# Tuning a minibinder against a coenzyme M methyltransferase

The target is the methanol-specific methylcobalamin:coenzyme M methyltransferase of Desulfosporosinus sp. I2, possibly just one domain of it. Its binding site combines exposed strand edges with largely hydrophobic helix faces and the loops around them.

Target sequence: MSALLPMRFFLLGIEKMSKLFFTNPDVVHRACEVSLETCIRYAQAIIDVGLTPTISEPMSSCTVVSPKHFREFGAPYLQKLVQYITSKGKSVTMHICGKTEKIWEDIVAMGVAGFSVDNVVNLQKCKEQIGDRVKILGHVDPSAVMYAGTPADVREAVIKCVQQAWDSPKGYVIMSGCSLPVETPLRNIEAMMDAAREIGYPIEPEKLDKMLR

Starting binder, 74 residues: MLPIDLLSLHIFLGPDGLSTGVSPNAEAFSDKPVEEMTDEEFTELLKEIKKRIEEENKKNGFKVAEMVSIPFFG

Predicted starting complex, target first:
């Protein structure tokens, strides 16, 4: 069986998928099982060539799938994928698109080492609620700032992200809040790195305030 | 020109200095969807990705992360 069926099945759209949650939950579970088998095969291949798999999940956020449906149809299968990768000695970072606040505890319970947040998420609140258990990653706006902004816009956004999360107990990684557009200007990528260098280590919160003036 | 379609830029700032990377999507390196690949095609794609990461790490002032993202249904 090729890997095509589970991916194409879930391309039916949100409206049709939502109906299946109620009318045919067994079909959804079977699709998730096939998807999991496929993802494990991908993870194994990635590990075998000496790379580390990460997980991105574009459809399970509270803006697409209710927390109840995430707990029934998402979390159990994602947890099994996380456990597989961890069993191979790799630490897992997971990114979930959209508003995730209502599922943050479920994400932690899966055993991820890090959680990458979308730019719409309140970074400080995420750090405060789960940062003692997972690394927090994010979340400069990939479109309005990294793609369409200026180097100065990027610098400001980086400093503001660091202000919110620099002290997260399990660590903080500055990064874009989601995938960068293909033609993101290199000058803005360099501006992000330059801002990190200017901030420096160890992080001095009072310095961050002055850098924004 | 940046040669890869970036998923995210990783920047670590810690006691050993600045460490950076880019986490490419496997599909950005291929003409067809990953789900249409044979196991052999996917393995060759991953070897190409790893080779490209190694090449970029030799040329650039930042380190590309040795990671590949798996899109999962949810």
């Amino acid at each position: 069986m090729s890997a095509l069926l589970p991916m194409r099945f879930f391309l039916l759209g949100i409206e049709k998928m939502s109906k299946l949650f109620f009318t045919n939950p067994d079909v959804v579970h079977r699709a998730c099982e096939v998807s999991l088998e496929t993802c494990i095969r991908y993870a194994q291949a990635i590990i075998d060539v000496g790379l580390t798999p990460t997980i991105s999940e574009p459809m399970s956020s509270c803006t697409v799938v209710s927390p109840k449906h995430f707990r029934e149809f998402g979390a159990p299968y994602l947890q099994k994928l996380v456990q597989y990768i961890t069993s191979k000695g790799k630490s897992v970072t997971m990114h979930i698109c959209g508003k995730t606040e209502k599922i943050w505890e479920d994400i932690v319970a899966m055993g991820v080492a890090g959680f990458s947040v979308d730019n719409v998420v309140n970074l400080q609140k995420c750090k405060e609620q789960i940062g003692d258990r997972v690394k927090i990653l994010g979340h400069v706006d990939p479109s309005a700032v990294m793609y369409a902004g200026t180097p100065a816009d990027v610098r400001e956004a980086v400093i503001k992200c660091v202000q919110q999360a620099w002290d997260s107990p399990k660590g903080y990684v500055i990064m874009s809040g989601c995938s960068l557009p293909v033609e993101t200007p290199l000058r803005n990528i360099e501006a992000m790195m330059d801002a990190a260098r200017e901030i420096g280590y160890p992080i001095e919160p009072e310095k961050l305030d002055k850098m924004l003036r | 020109m940046l040669p890869i379609d970036l998923l995210s830029l990783h920047i670590f700032l810690g006691p050993d200095g600045l460490s950076t990377g880019v986490s490419p999507n496997a599909e950005a390196f291929s003409d067809k969807p990953v789900e249409e690949m044979t196991d052999e095609e996917f393995t060759e794609l991953l070897k190409e990705i790893k080779k490209r990461i190694e090449e970029e790490n030799k040329k650039n002032g930042f380190k590309v992360a040795e990671m590949v993202s798996i899109p999962f249904f949810g």

All structures and binding effects here are computed, and only experiments could confirm them. Each variant is built on the incumbent, the best design so far, and compared with it. Residues belong to the binder unless assigned to the target.

## The binder's helix

The binder bearing p.Leu46Ile and p.Ile49His is predicted to underperform the incumbent, our starting design. Both swaps lie in the helix. Leu46 rests against target Ala45, Ile46 and Val49, but isoleucine no longer reaches the alanine. Histidine at 49 gives up a faint contact with target Leu51. Thinner hydrophobic coverage may explain the loss.

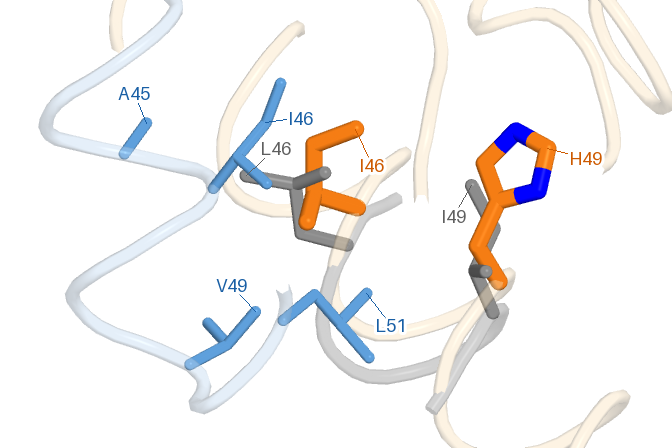
The p.Leu46Ile and p.Ile49His swaps near target Ala45, Ile46, Val49 and Leu51, with old side chains gray, new ones orange and target residues blue. Only one of the repeated predictions is pictured each time, with dashes for its possible hydrogen bonds; the text follows the consensus of the predictions, so the two can differ.

Predicted binding strength for the p.Phe42Tyr and p.Pro71Ser variant is higher than the incumbent's. Tyrosine keeps an aromatic ring against target Tyr42 and Ala45, though contact with target Ile46 lapses. In the third strand, serine forms a hydrogen bond to the backbone of target Ser56, which proline only grazed. Neighboring Phe72 trades its backbone bond to that residue for bonds to target Ser35 and Glu57. Either swap could be responsible, and both carry forward.

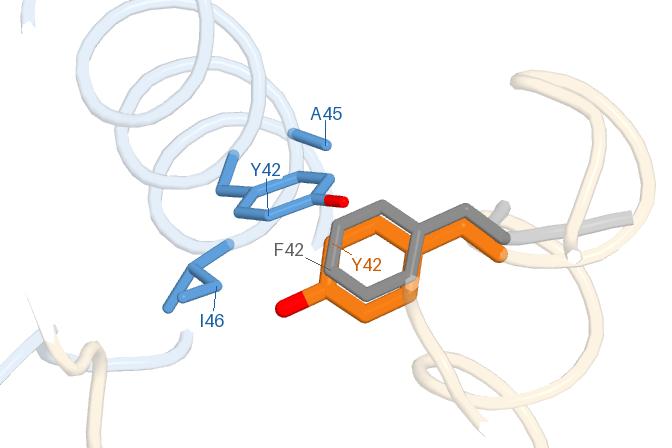
The p.Phe42Tyr swap beside target Tyr42, Ala45 and Ile46.

With p.Val34Trp, p.Tyr42Met and p.Ile53Phe, the binder ends up binding worse in the prediction. Tryptophan in the loop before the helix meets target Tyr42, as valine did. Methionine keeps tyrosine's partners, and phenylalanine settles more firmly on target Leu51. Losing the ring at 42 may matter, but the contacts show no clear cause.

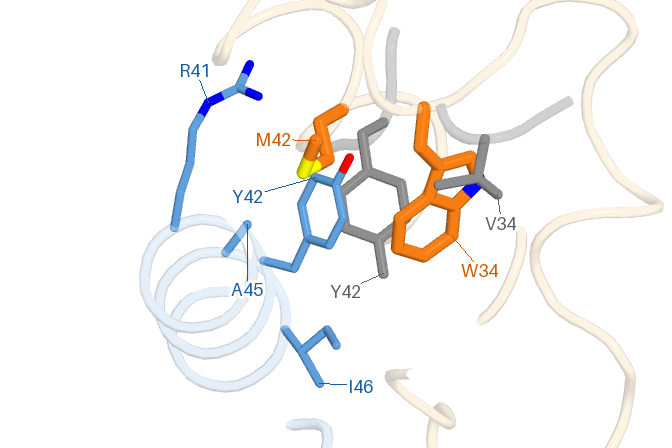
The p.Tyr42Met and p.Val34Trp swaps with target Arg41, Tyr42, Ala45 and Ile46.

## The first strand and the chain ends

The binder carrying p.His10Asp, p.Ile11Glu and p.Tyr42Phe is expected to trail the incumbent. Aspartate loses histidine's contact with target Met175. Ile11 pairs its backbone with target Ile174 and nestles among target Met192, Met193 and Ala196, whereas glutamate only brushes Met193. Phenylalanine retains its helix partners, but the binder moves. The likely problem is placing charges, which prefer water, against a greasy surface.

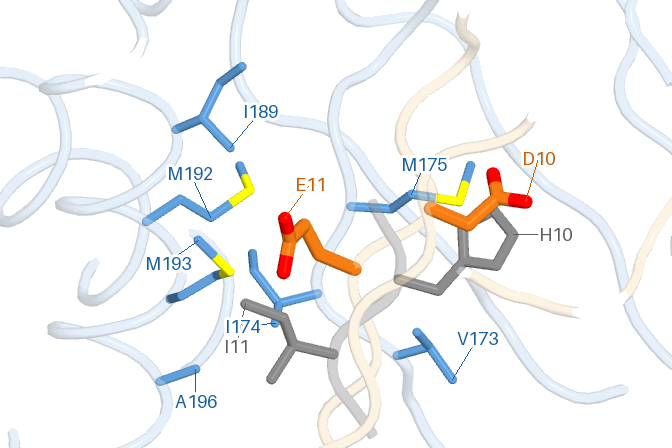
The p.Ile11Glu and p.His10Asp swaps near target Ile174, Met175, Met192, Met193 and Ala196.

Modelled binding for the p.Leu2Ile, p.Leu6Phe and p.Gly14Phe variant seems level with the incumbent's. Position 2 stays free of the target, while loop positions 6 and 14 still only skim target Leu180 and Tyr201, respectively. The added bulk apparently finds little to grip, and the incumbent stays.

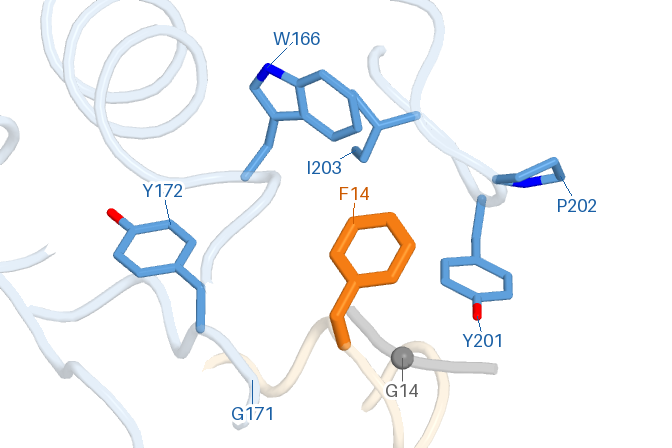
The p.Gly14Phe swap near target Tyr172, Tyr201 and Ile203.

As for p.Met1His, p.Leu2Phe and p.Gly74Ile, the binder is predicted to bind about as well as before. Positions 1 and 2 make no lasting contact in either form. The terminal isoleucine reaches target Phe21 and Gly74, but Phe72 loses contact with target Cys32 and its backbone bonds rearrange. These changes may cancel, and none of the swaps is kept.

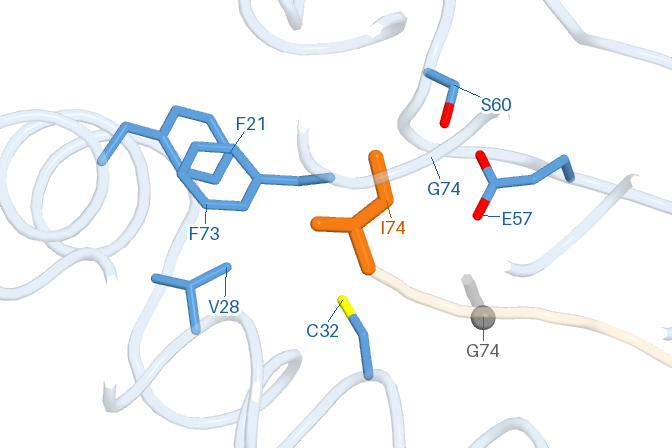
The p.Gly74Ile swap near target Phe21 and Gly74, with the old binder overlaid on the new pose.

The binder bearing p.His10Tyr, p.Gly14Leu and p.Leu46Trp is predicted to fall far below the incumbent. No reliable binding arrangement emerges, so the new contacts cannot be read. Tryptophan may be too large for the place Leu46 fills against target Ala45, Ile46, Val49 and Leu51, but this variant cannot single it out.

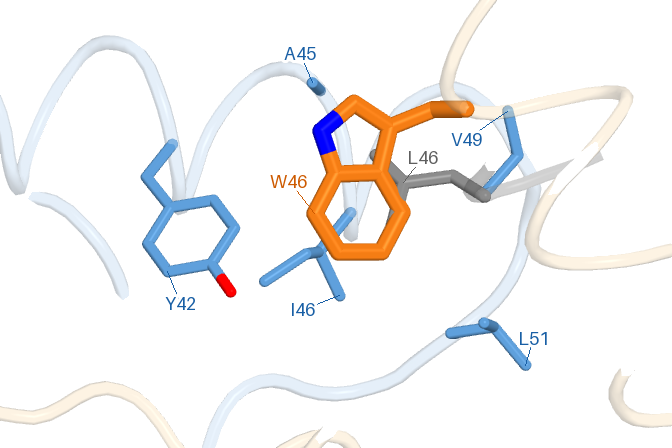
The p.Leu46Trp swap by target Ala45, Ile46, Val49 and Leu51.

## The strand edges and their neighbors

Computed binding strength for the p.His10Tyr, p.Leu18Ile and p.Ser69Asn variant exceeds the incumbent's. Tyrosine keeps target Met175 and adds target Val173, so it is evidently tolerable here. Isoleucine in the second strand preserves contact with target Ala196 and Arg197. Where Ser69 only grazed the target, asparagine's longer amide side chain forms hydrogen bonds to target Thr54 and Ser56. Broader packing and better polar pairing may both help, and all three swaps join the incumbent.

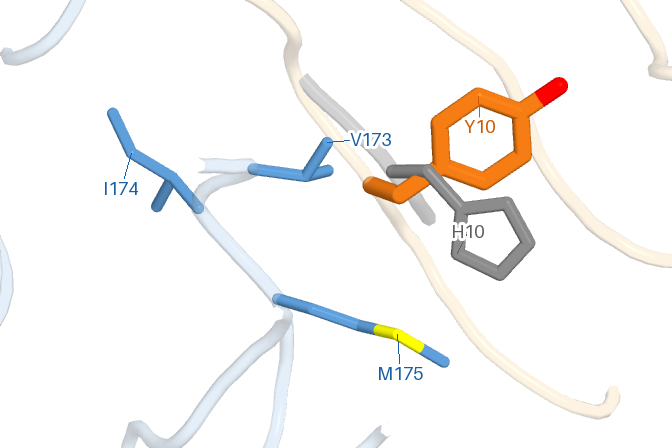
The p.His10Tyr swap against target Val173, Ile174 and Met175.

With p.Pro15Val, p.Ile70His and p.Phe73Trp, predicted binding ends up far worse. Ile70 sits among target Cys39, Tyr42, Ala43 and Ile46 while its backbone pairs with target Thr54 and Ser56. Histidine keeps only Tyr42 and turns to target Met1. Tryptophan leaves phenylalanine's partners for target Met7 and Pro58, valine loses target Tyr201, and the whole binder repositions. A polar ring at a hydrophobic anchor is a plausible cause.

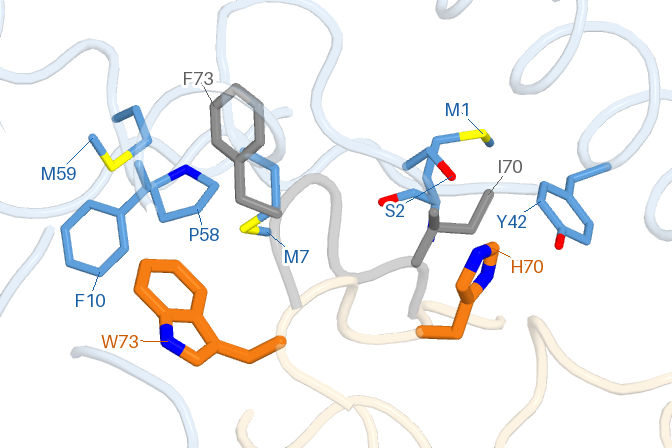
The p.Phe73Trp and p.Ile70His swaps near target Met1, Met7, Tyr42 and Pro58, with the old binder overlaid on the new pose.

The binder carrying p.Leu13Phe, p.Leu46Lys and p.Phe72Leu is expected to underperform the incumbent by a wide margin. Phenylalanine at 13 gains target Val162 and loses Ile199. Lysine forms a salt bridge with target Asp48 but leaves target Ile46, and the bridge from Asp39 to target Arg41 disappears. Leucine at 72 touches the same pocket as before, including target Leu36, Tyr77 and Leu78, though it may fill it less well. A new salt bridge is evidently no guarantee of improvement.

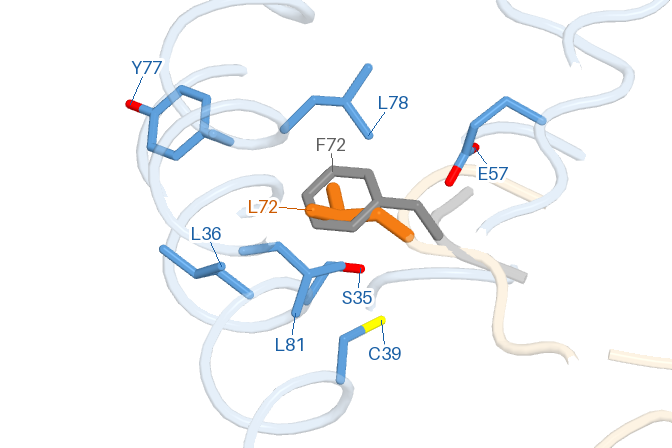
The p.Phe72Leu swap among target Ser35, Leu36, Cys39, Tyr77, Leu78 and Leu81.

Binding strength for the p.Leu7Ile, p.Glu66Leu and p.Met67Leu variant is predicted to be higher than the incumbent's. Ile7 keeps the backbone bond to target Leu180 and adds contact with target Ser179. In the third strand, Leu66 and Leu67 retain target Leu51 and Thr54, respectively, although the backbone bond from 66 to target Thr52 is lost. An uncharged side chain may suit that leucine better than glutamate does. The three swaps are adopted together.

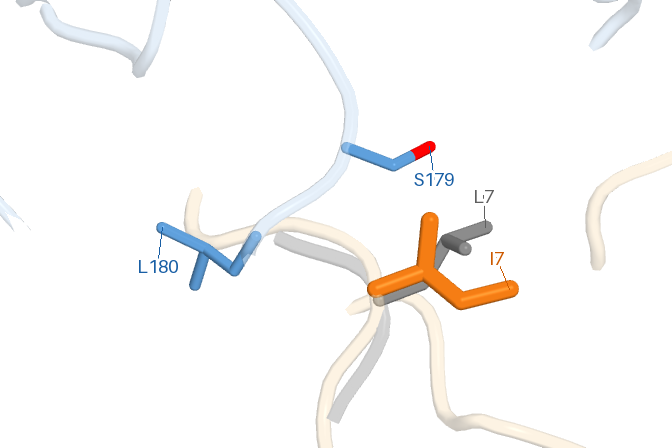
The p.Leu7Ile swap beside target Ser179 and Leu180.

## The rim and the tail

As for p.Pro15Glu, p.Glu35Ser and p.Ser71Asn, modelled binding stays about the same. Glutamate keeps proline's contact with target Tyr201. The shorter serine lets go of target Leu4, while asparagine rests on target Pro58. These look like small trades, and the incumbent stands.

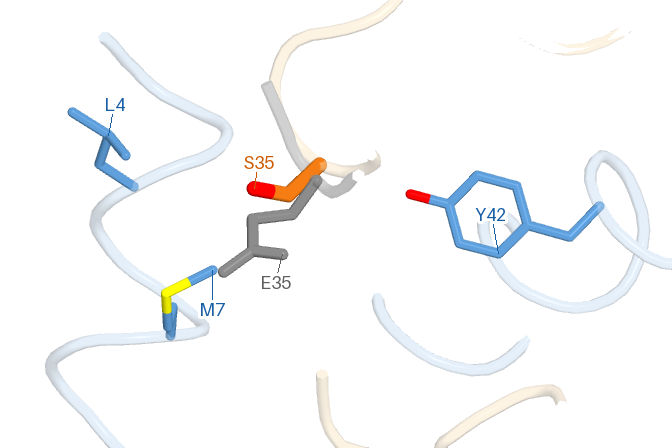
The p.Glu35Ser swap near target Leu4, Met7 and Tyr42.

The binder bearing p.Pro15Glu and p.Ser23Glu is predicted to perform like the incumbent, which remains in place. Glu15 again meets target Tyr201. In the second strand, Glu23 forms a hydrogen bond to target Thr54, which serine scarcely reached. The cost of drawing a carboxylate out of water may offset that bond.

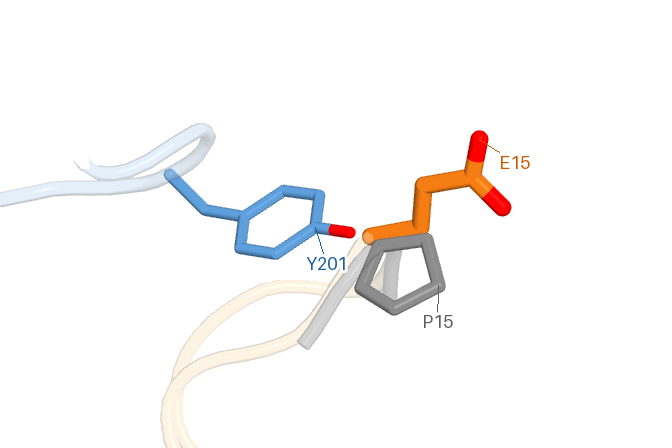
The p.Pro15Glu swap beside target Tyr201.

Predicted binding for the p.Glu35Trp and p.Gly74Trp variant is weaker than the incumbent's. Trp35 keeps target Leu4 and adds Met7. Unlike glycine, Trp74 spreads across target Phe21, Cys32, Val65 and Phe73 and forms a hydrogen bond to target Glu57. However, Leu9 loses target Met192, Ile11 loses target Ala196, and Tyr42 loses target Ile46. Bulk at the edges may loosen the central fit.

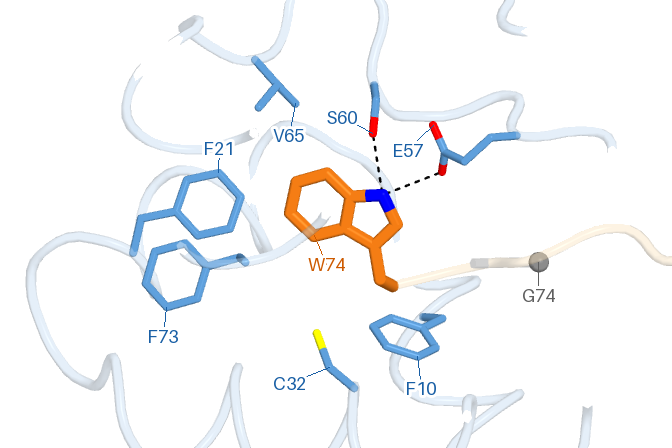
The p.Gly74Trp swap among target Phe21, Cys32, Glu57, Val65 and Phe73, with the old binder overlaid on the new pose.

## The hydrophobic anchors

With p.Ile11Trp, p.Lys50Ile and p.Gly74Val, the binder is expected to bind far worse. The model finds no dependable placement for it. Tryptophan could crowd Ile11's niche by target Met192, Met193 and Ala196, and isoleucine cannot reproduce Lys50's side-chain hydrogen bond to the backbone of target Val49. Valine seems a less likely cause, since isoleucine at 74 was tolerated.

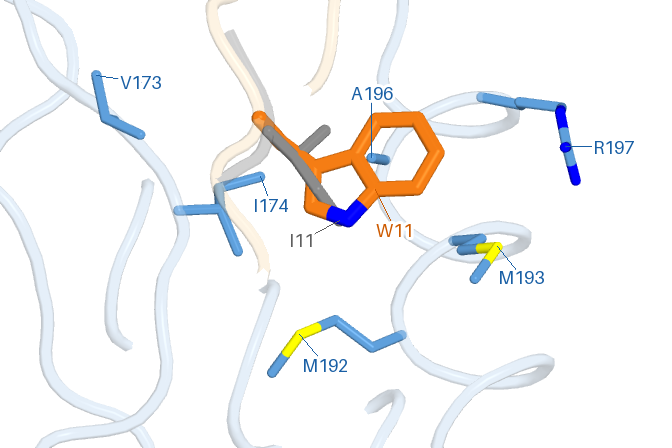
The p.Ile11Trp swap by target Ile174, Met192, Met193 and Ala196.

The binder carrying p.Leu13Phe, p.Tyr42Phe and p.Phe73Asp is predicted to lag far behind the incumbent. Phe13 adds target Val162 and Ile174 to leucine's partners, and Phe42 keeps tyrosine's. Aspartate abandons the patch that Phe73 covers, including target Phe10, Cys32 and Met59, and brings negative charge near target Glu57. That is the clearest loss, although both variants containing Phe13 fare poorly.

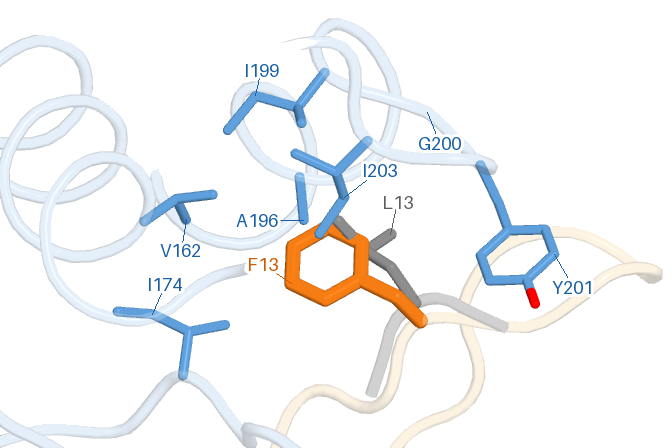
The p.Leu13Phe swap among target Val162, Ile174, Ala196, Ile199 and Ile203.

Computed binding strength for the p.Ser23Ile, p.Lys50Arg and p.Ile70Val variant is lower than the incumbent's. Position 23 remains marginal, and arginine reproduces lysine's contacts. Valine preserves the strand pairing but, one carbon shorter, no longer reaches target Ala43 or Ile46. An underfilled pocket is the simplest explanation.

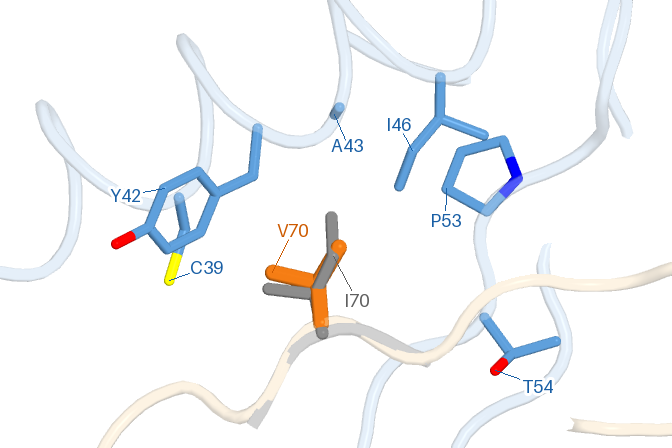
The p.Ile70Val swap near target Cys39, Tyr42, Ala43 and Ile46.

As for p.Tyr42His, p.Leu46Phe and p.Val68Met, the binder ends up with weaker predicted binding. Histidine holds target Tyr42 but loses Ala45 and Ile46. Phe46 and Met68 keep their predecessors' partners, while Leu9 and Ile11 slip from target Met192 and Ala196, respectively. The smaller, more polar ring at 42 may contribute, as may the extra bulk nearby.

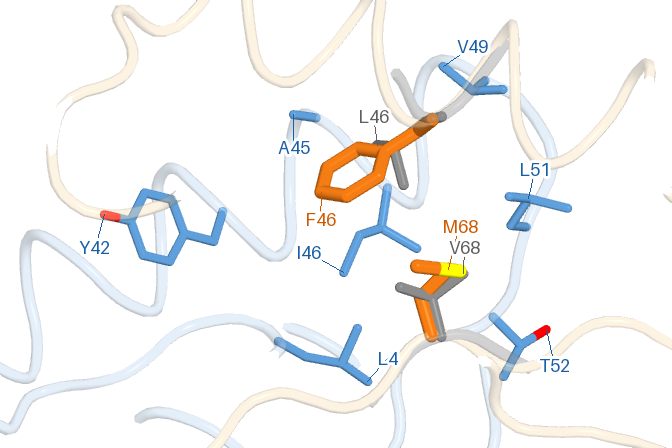
The p.Val68Met and p.Leu46Phe swaps near target Ala45, Ile46, Val49, Leu51 and Thr52.

## What the target wants

The best design combines p.Leu7Ile, p.His10Tyr, p.Leu18Ile, p.Phe42Tyr, p.Glu66Leu, p.Met67Leu, p.Ser69Asn and p.Pro71Ser. It is predicted to bind far better than the start, with a confidently modelled interface.

Final sequence: MLPIDLISLYIFLGPDGISTGVSPNAEAFSDKPVEEMTDEEYTELLKEIKKRIEEENKKNGFKVALLVNISFFG

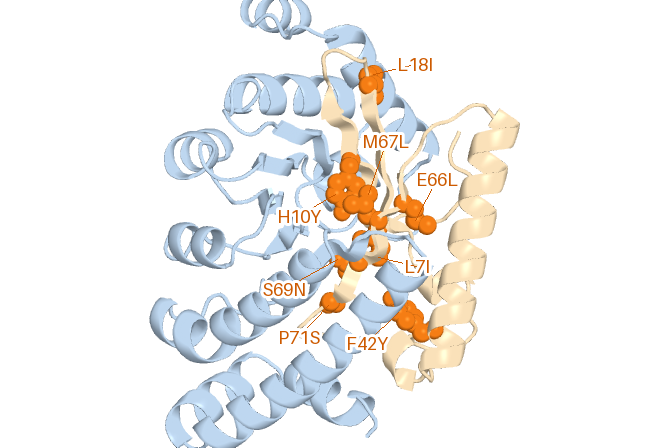
The final complex, with the target pale blue, the binder pale orange and the side chains that differ from the start as orange spheres.

The predictions favor a binder that pairs its backbone with the target on two fronts: Ile7 and Ile11 with target Leu180 and Ile174, and Val68, Ile70 and Phe72 along target Thr52 to Ser56. Asn69 reinforces the second front with side-chain hydrogen bonds.

Around those strands, they favor well-fitted hydrophobic side chains: isoleucine at 11 and 70, leucine at 13, 46 and 66, tyrosine at 10 and 42, and phenylalanine at 72 and 73. Asp39 and Lys50 supply polar links to target Arg41 and the Val49 backbone. Positions 1, 2 and 15 look tolerant but unrewarding.

The predictions argue against charge at 10, 11, 46 or 73, oversized rings at 11, 13, 46 or 74, and a shorter or more polar residue at 70. Because the swaps come in groups, each preference is an inference, but together they suggest that a snug fit matters more than added contact.